# Tuning a nanobody against an Eimeriidae dynein light chain

Target, dynein light chain from Eimeriidae: MWDRKFVIRNADMPDEMQQDAIDCANQALERYNIEKDIAAHIKKEFDRKHNPTWHCVVGRNFGSYVTHETHNFIYFYIGQVAVLLFKSG

Starting nanobody: QVQLVETGGGLVQPGGSLRLSCAASGFNVWILLMGWARQVPGKGLEWVSYIRVGGTIYYQDSVKGRFTISRDNAKSTVYLQMNSLKPEDTAVYYCATPAYDRTEQHLRKSWGQGTQVTVSS

Predicted starting complex, target first:
Amino acid sequence: MWDRKFVIRNADMPDEMQQDAIDCANQALERYNIEKDIAAHIKKEFDRKHNPTWHCVVGRNFGSYVTHETHNFIYFYIGQVAVLLFKSG
Amino acid sequence: QVQLVETGGGLVQPGGSLRLSCAASGFNVWILLMGWARQVPGKGLEWVSYIRVGGTIYYQDSVKGRFTISRDNAKSTVYLQMNSLKPEDTAVYYCATPAYDRTEQHLRKSWGQGTQVTVSS
Repeated sequence: MWDRKFVIRNADMPDEMQQDAIDCANQALERYNIEKDIAAHIKKEFDRKHNPTWHCVVGRNFGSYVTHETHNFIYFYIGQVAVLLFKSG
Repeated sequence: QVQLVETGGGLVQPGGSLRLSCAASGFNVWILLMGWARQVPGKGLEWVSYIRVGGTIYYQDSVKGRFTISRDNAKSTVYLQMNSLKPEDTAVYYCATPAYDRTEQHLRKSWGQGTQVTVSS
């Protein structure tokens, strides 16, 4: 469990913040197994570190279409689980 | 791939100090965490201290107040200053990092070769 396929599909986000998103998701996966809990962890950490208001969706096989604040959007896969993280509000 | 080079181990008397260094290098990689784990004889591998990319620092309870971790981002190097060393700190210390390889699109945990720290009279 120390080598994971991690595909960034779309990002409008500074490099350091993308690194933080990947690290935050990795931490969530080490602690939680339920997608809702993974999403909650990531959202709460980003609200704390990067100011509210962040939204996070974690799951498989979903479509999405969202409006986000410029430079505050990332969409990536960990294996077959997608993570959508963006700031809006 | 990330390569990690550790230095600074050795033999020291109880109460002494050592400073460990770990330099990371790699093409097209993001270093998400740099830190130190140790293999204590007769016990498993345990985290000692690390710094995450966002700046969060962790210390194991048994080393708080004695060990200080720091990093030099310009050199991709992390340091562990170990003061007030005890015989219980005797271990092989491994530099470790999860790093994201942007070319291969993989998140990997990499380990150094290890450096021996021995605290003995």

The site combines a helical face of the target, including Q19, I22 and D23, with a strand (F6 to I8) and the loop before it. The nanobody's CDR1 and CDR2 loops rest mainly on the helix, while CDR3 runs along the strand and loop. Numbering is sequential along each chain and follows no antibody scheme.

All structures and binding effects here are computed rather than measured. Each candidate is built on and compared with the baseline, the best design so far.

## 1. Q105Y

Problem: What does Q105Y do in CDR3?

Solution: It is predicted to diminish binding sharply. Binder Q105 touches target V7 and shares a backbone hydrogen bond with target F6. Tyrosine could in principle keep that bond, but the candidate has no reliable placement, so its contacts offer no explanation.

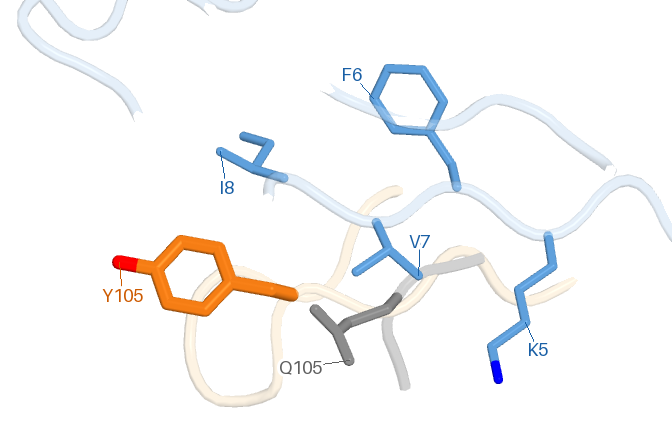
Q105Y beside target K5, F6, V7 and I8, with the old side chain gray, the new one orange and the target residues blue. Dashes in these pictures mark polar contacts in a single prediction; only those that persist from model to model count as bonds in the text.

## 2. R52G

Problem: How does R52G in CDR2 fare?

Solution: The predicted effect is strongly negative. Binder R52 forms a salt bridge with target D23 and leans on Q27, whereas glycine hardly reaches either. CDR3 also loses hydrogen bonds to target D3 and K5. New packing against target W2 and R4 apparently cannot make up for these losses.

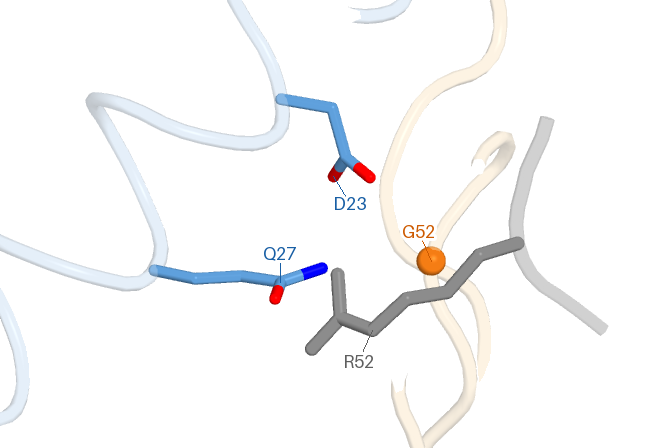
R52G with target D23 and Q27.

## 3. Q105Y, H106V, K109T

Problem: What follows when CDR3 takes Q105Y, H106V and K109T together?

Solution: By the model, this candidate is far less likely to bind. In the baseline, binder Q105 and K109 pair backbones with target F6 and W2, and binder H106 hydrogen-bonds to target D3. The new binding mode is uncertain. Q105Y does similar damage alone and may account for the result.

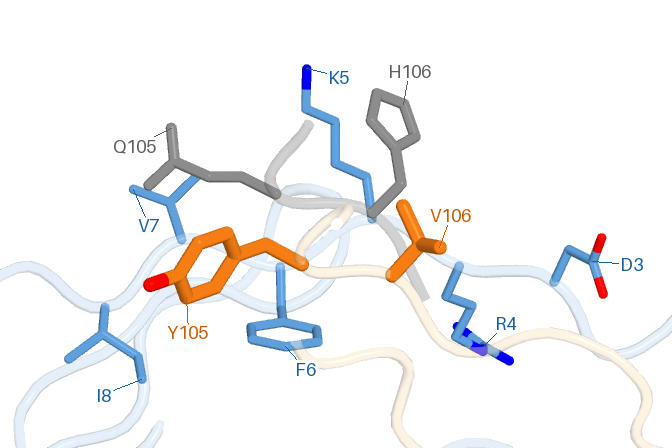
Q105Y and H106V along target D3 to I8.

## 4. I31A, L32I, L107Y

Problem: What comes of I31A and L32I in CDR1, with L107Y in CDR3?

Solution: The set is predicted to be very harmful. Binder I31 only grazes the target, but L32 lies against target Q19, I22 and D23, and binder L107 against target F6 and N26. Reshaping both leucines may spoil the fit, though no dependable complex emerges to show it.

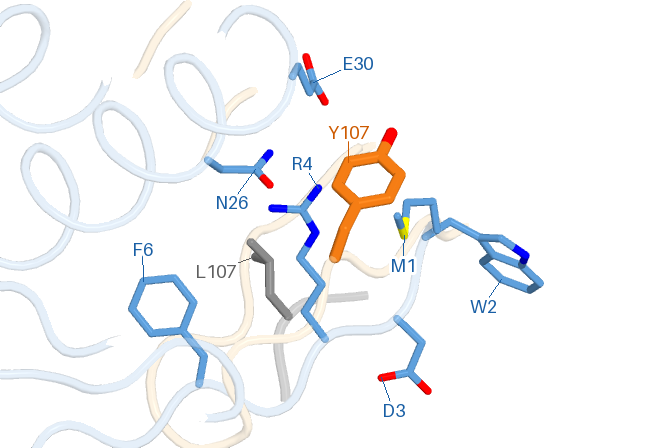
L107Y, overlaid on the earlier pose, near target R4, F6 and N26.

## 5. R52Y, V53H, Y100I

Problem: How do R52Y and V53H in CDR2 combine with Y100I in CDR3?

Solution: Predicted binding falls steeply, and the nanobody's position becomes unclear. The mutations remove the charge facing target D23, alter the valine on target Q19, and take away a tyrosine that hydrogen-bonds to the target's F6 backbone. Any of these could matter.

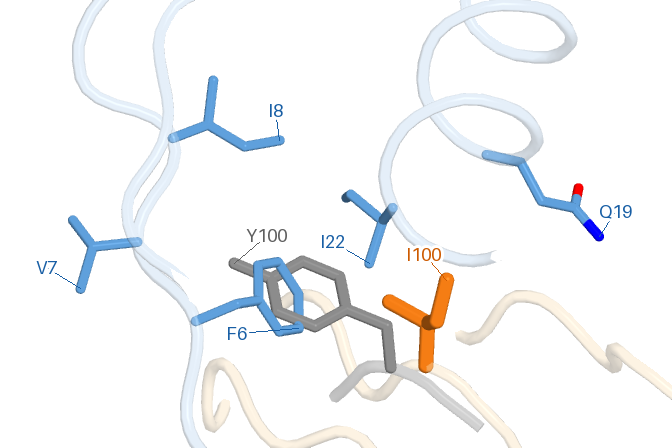
Y100I among target F6, I8 and I22.

## 6. H106V

Problem: What is the effect of H106V alone in CDR3?

Solution: It is predicted to be harmless, with no clear gain, so the baseline stays. Histidine hydrogen-bonds to target D3 and touches K5, while valine simply rests on D3. Binder K109 also loses its backbone bond to target W2, which suggests that these bonds are dispensable.

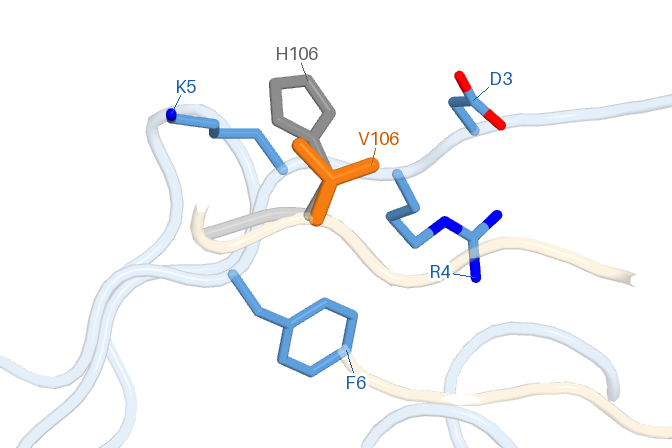
H106V beside target D3, R4, K5 and F6.

## 7. L32F, Y100T, L107V

Problem: What happens with L32F in CDR1 plus Y100T and L107V in CDR3?

Solution: Together they are predicted to diminish binding greatly. Phenylalanine adds bulk against the target helix, while threonine and valine shorten the side chains covering target F6. Crowding and lost packing are both plausible, but the model settles on no arrangement that would distinguish them.

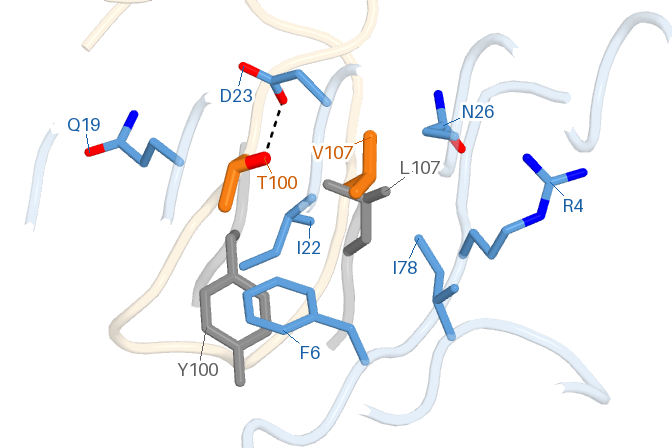
L107V and Y100T near target F6, I22 and N26.

## 8. W30F

Problem: What does the aromatic swap W30F do in CDR1?

Solution: Its predicted effect is heavily negative, leaving no trustworthy pose. Binder W30 spans target I8 on the strand and D15, Q18, Q19 and I22 on the helix. Phenylalanine's smaller ring probably cannot cover the same surface.

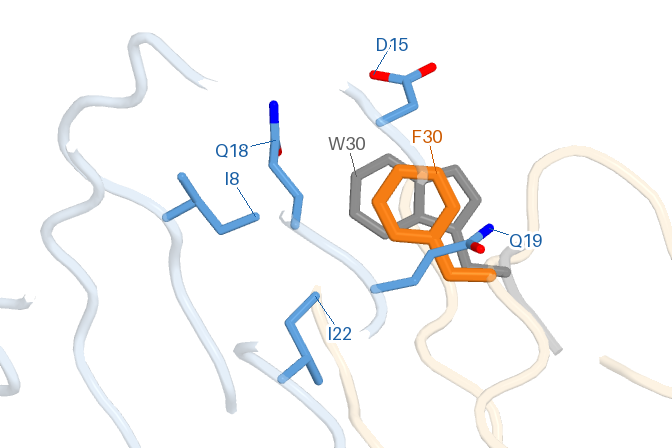
W30F with target I8, D15, Q18, Q19 and I22.

## 9. P98V, Q105Y, K109P

Problem: How does the nanobody respond to P98V, Q105Y and K109P in CDR3?

Solution: The trio is predicted to boost binding and becomes the baseline. Binder Y105 keeps the backbone bond to target F6 and the contact with V7, and adds packing on K5. Neither V98 nor P109 of the binder steadily touches the target, and the bond to target W2 and packing on I22 are lost.

Since Q105Y alone fares badly, context matters. Proline restricts the backbone, so removing one and adding another may reshape CDR3 to suit the tyrosine, though their separate roles are untested.

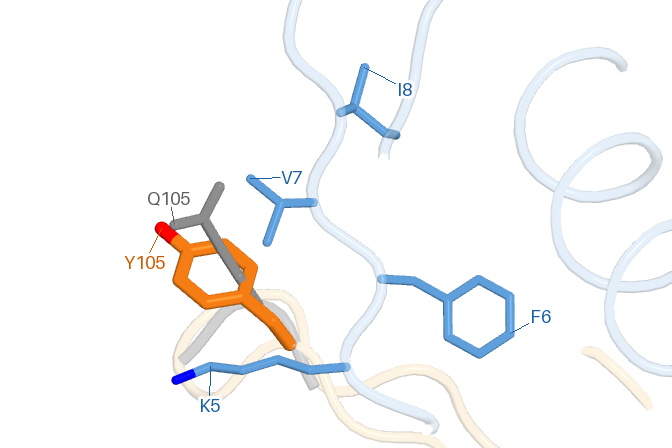
Q105Y alongside target K5, F6, V7 and I8.

## 10. T56K, E104R, Y105R

Problem: What comes of adding positive charge through T56K in CDR2 and E104R and Y105R in CDR3?

Solution: The model finds binding much less likely and cannot place the nanobody securely. In the baseline, binder T56 sits near target R48 and K49, and binder E104 and Y105 near target K5. The new charges may be repelled by these basic neighbours, and the tyrosine ring is gone too.

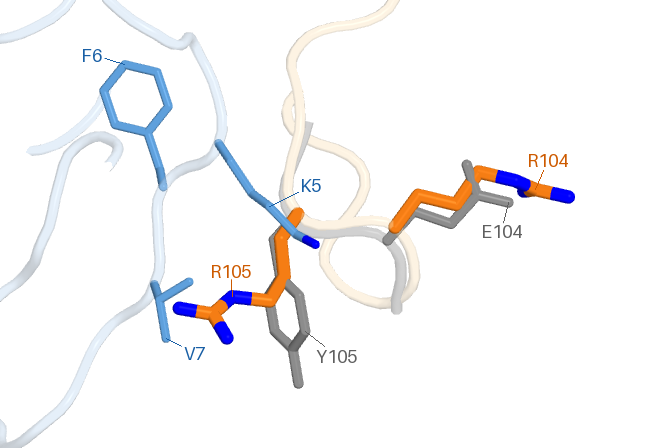
Y105R and E104R, overlaid on the earlier pose, by target K5, F6 and V7.

## 11. Y100H

Problem: How does Y100H in CDR3 turn out?

Solution: It is predicted to be highly harmful. Tyrosine packs against target F6 and hydrogen-bonds to its backbone, whereas histidine meets target R60 in a shifted pose. Other binder residues lose packing on target I8, Q19 and K5. The tyrosine's reach and hydroxyl thus seem to help orient the whole nanobody.

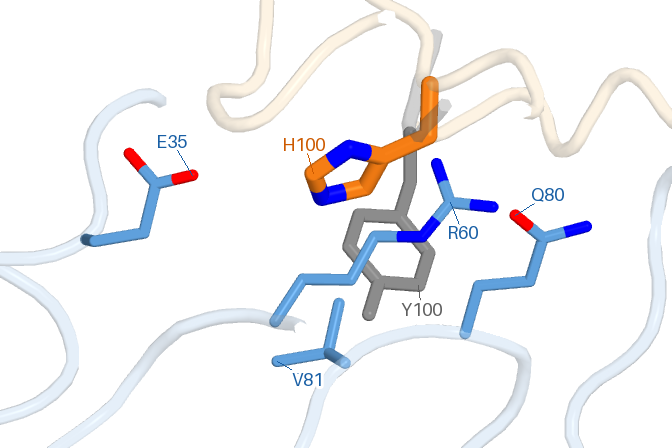
Y100H, with the old binder overlaid on the new pose, near target E35, R60, Q80 and V81.

## 12. V53L

Problem: What does V53L change in CDR2?

Solution: The predicted effect is negative. Valine touches target Q19, D20 and D23, but leucine keeps only Q19. The nanobody regains packing on target I22, while its Y105 loses that on target K5. The compact valine appears to fit this helical surface better.

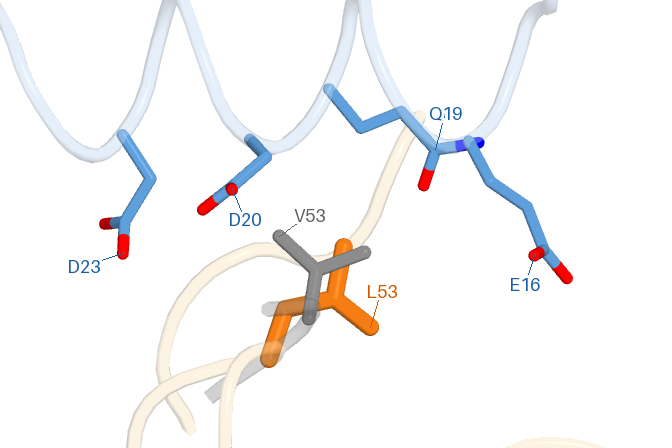
V53L facing target E16, Q19, D20 and D23.

## 13. L32N

Problem: What results from L32N in CDR1?

Solution: Binding is predicted to diminish severely, with no credible docking. Binder L32 lies against target Q19 and D23. Although these are polar, their side-chain carbons offer a packing surface that probably suits leucine better than a small amide.

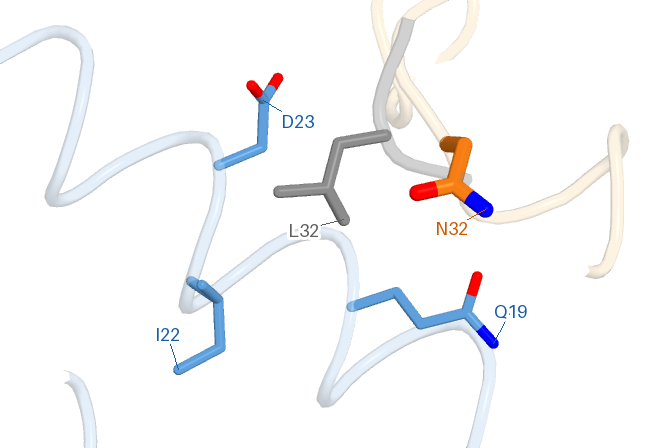
L32N, overlaid on the earlier pose, with target Q19, I22 and D23.

## 14. R52K, Y100N, Y105R

Problem: How does R52K in CDR2 fare alongside Y100N and Y105R in CDR3?

Solution: The combination is far less likely to bind, by the model, and its placement is unresolved. Lysine preserves the charge facing target D23, though not arginine's geometry. The other mutations strip away rings that cover target K5, F6 and V7. The blame cannot be divided among them.

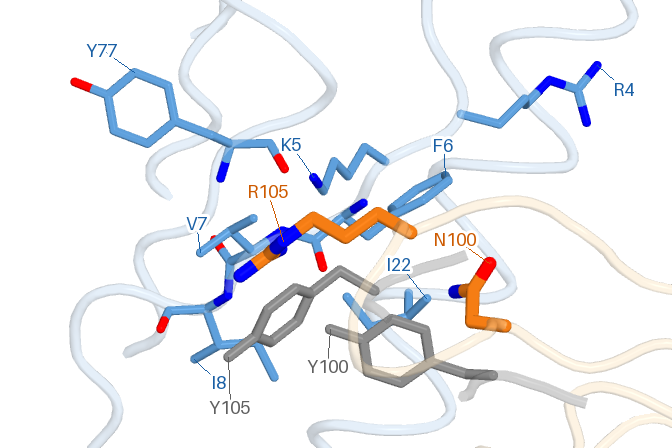
Y105R and Y100N, overlaid on the earlier pose, near target K5, F6, V7 and I8.

## 15. W30F, L32S, L107V

Problem: What do W30F and L32S in CDR1 do together with L107V in CDR3?

Solution: They have a large negative predicted effect and yield no convincing complex. Each shrinks a side chain that packs against the target, plausibly thinning contact around target I8, Q19 and F6. This agrees with the result for W30F alone on the starting design.

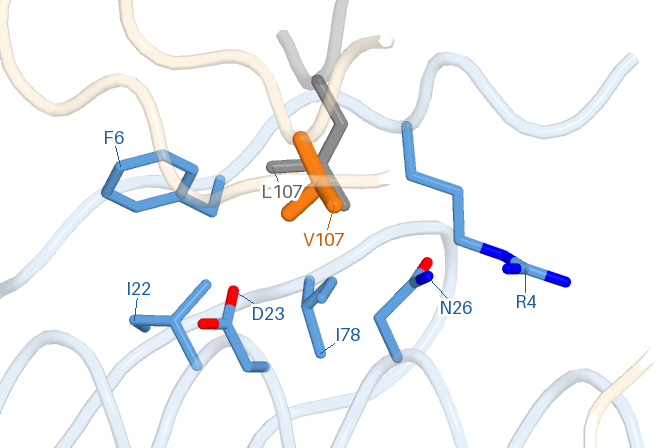
L107V near target F6, I22 and N26.

## 16. I31R, L32Y, G54Q

Problem: What follows from I31R and L32Y in CDR1, with G54Q in CDR2?

Solution: These mutations are predicted to be very harmful. Binder I31 and G54 only skim the target, while L32 sits against its helix. Larger side chains may crowd that face, but without a reliable structure this remains a guess.

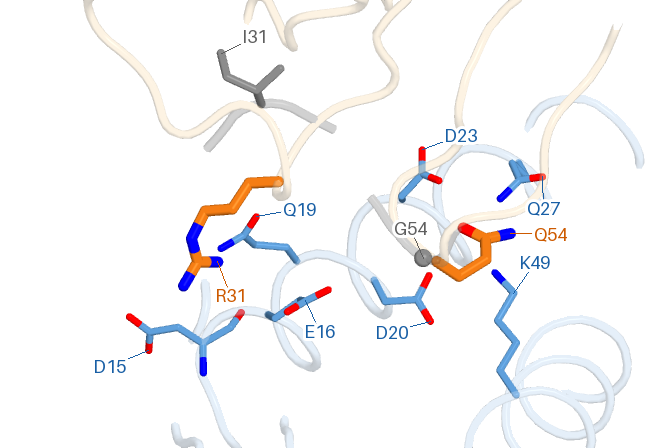
G54Q and I31R, overlaid on the earlier pose, near target Q19, D20 and K49.

## 17. V53R, G54P, L107Q

Problem: How do V53R and G54P in CDR2 play out with L107Q in CDR3?

Solution: Modelled binding drops markedly, despite many new contacts. Binder R53 forms salt bridges with target E16, D20 and D23, binder P54 touches target D23, and binder Q107 hydrogen-bonds to the target backbone at R4 and F6. Packing on target W2 also appears.

However, binder L32 loses packing on target D23, and binder Y105 on target K5. The contacts do not fully explain the drop. Perhaps the new polar bonds fail to repay the cost of shedding water.

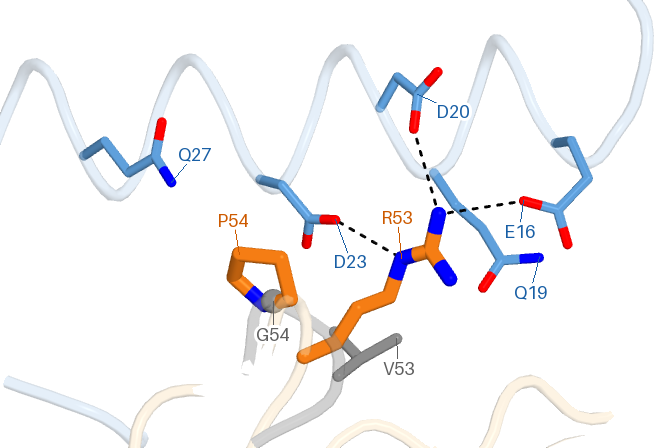
V53R and G54P, with the old binder overlaid on the new pose, by target E16, Q19, D20 and D23.

## 18. L107Y

Problem: What does L107Y do by itself in CDR3?

Solution: It is predicted to diminish binding drastically, and the pose becomes doubtful. Leucine nestles against target F6 and N26, where strand and helix meet. A longer, rigid tyrosine may be too large for that space.

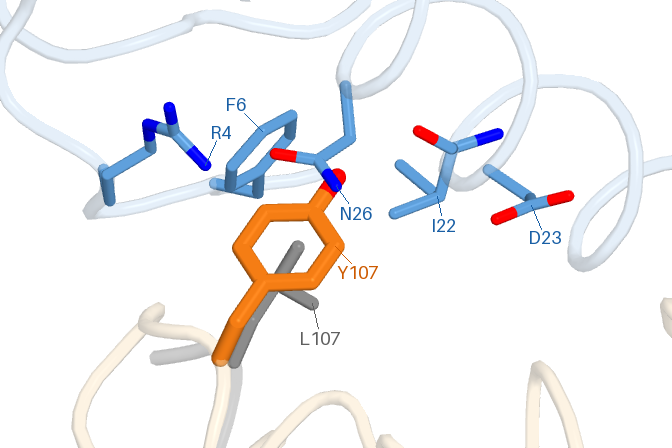
L107Y, overlaid on the earlier pose, among target F6, I22 and N26.

## 19. H106V

Problem: How does H106V in CDR3 fare on the current baseline?

Solution: It is predicted to be helpful and is carried forward. Histidine rests on target K5, whereas valine only brushes target D3, R4 and K5, so contacts do not explain the gain. Valine favors extended backbones, which might suit the altered CDR3, although the same mutation is neutral on the starting design.

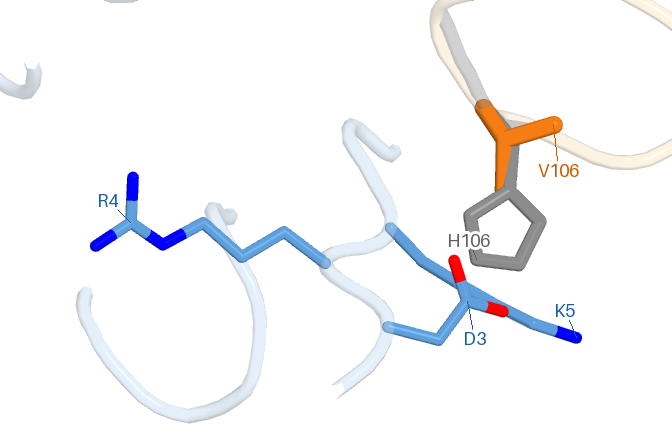
H106V next to target D3, R4 and K5.

## The resulting design

The best design carries P98V, Q105Y, H106V and K109P. It is predicted to bind better than the start, with a confidently modelled interface that includes a salt bridge from the binder's framework K75 to target E16.

Final sequence: QVQLVETGGGLVQPGGSLRLSCAASGFNVWILLMGWARQVPGKGLEWVSYIRVGGTIYYQDSVKGRFTISRDNAKSTVYLQMNSLKPEDTAVYYCATVAYDRTEYVLRPSWGQGTQVTVSS

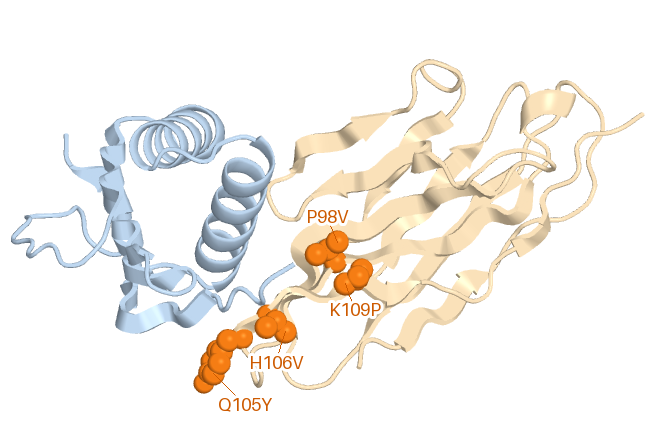
The final complex, with the target pale blue, the binder pale orange and side chains that differ from the start as orange spheres.

## What this target wants from a binder

Against the target helix, the predictions favor a broad tryptophan at binder position 30, leucine at 32, a compact valine at 53, and arginine at 52 to pair with target D23.

Along the strand, they favor tyrosine at binder position 100 to hydrogen-bond to the target's F6 backbone, and leucine at 107 to pack against target F6 and N26. Binder position 105 pairs backbones with the strand, and tyrosine there is favored only in the company of P98V and K109P. In that setting, valine at 106 helps further.

The predictions argue against shrinking the binder's aromatic anchors at 30 and 100, making 32 polar, removing the side chain at 52, or enlarging 53 or 107. Combined mutations also suggest caution with positive charge near target K5, and show that extra salt bridges need not improve predicted binding. The modelled gains come from keeping the anchors and adjusting the CDR3 residues around them.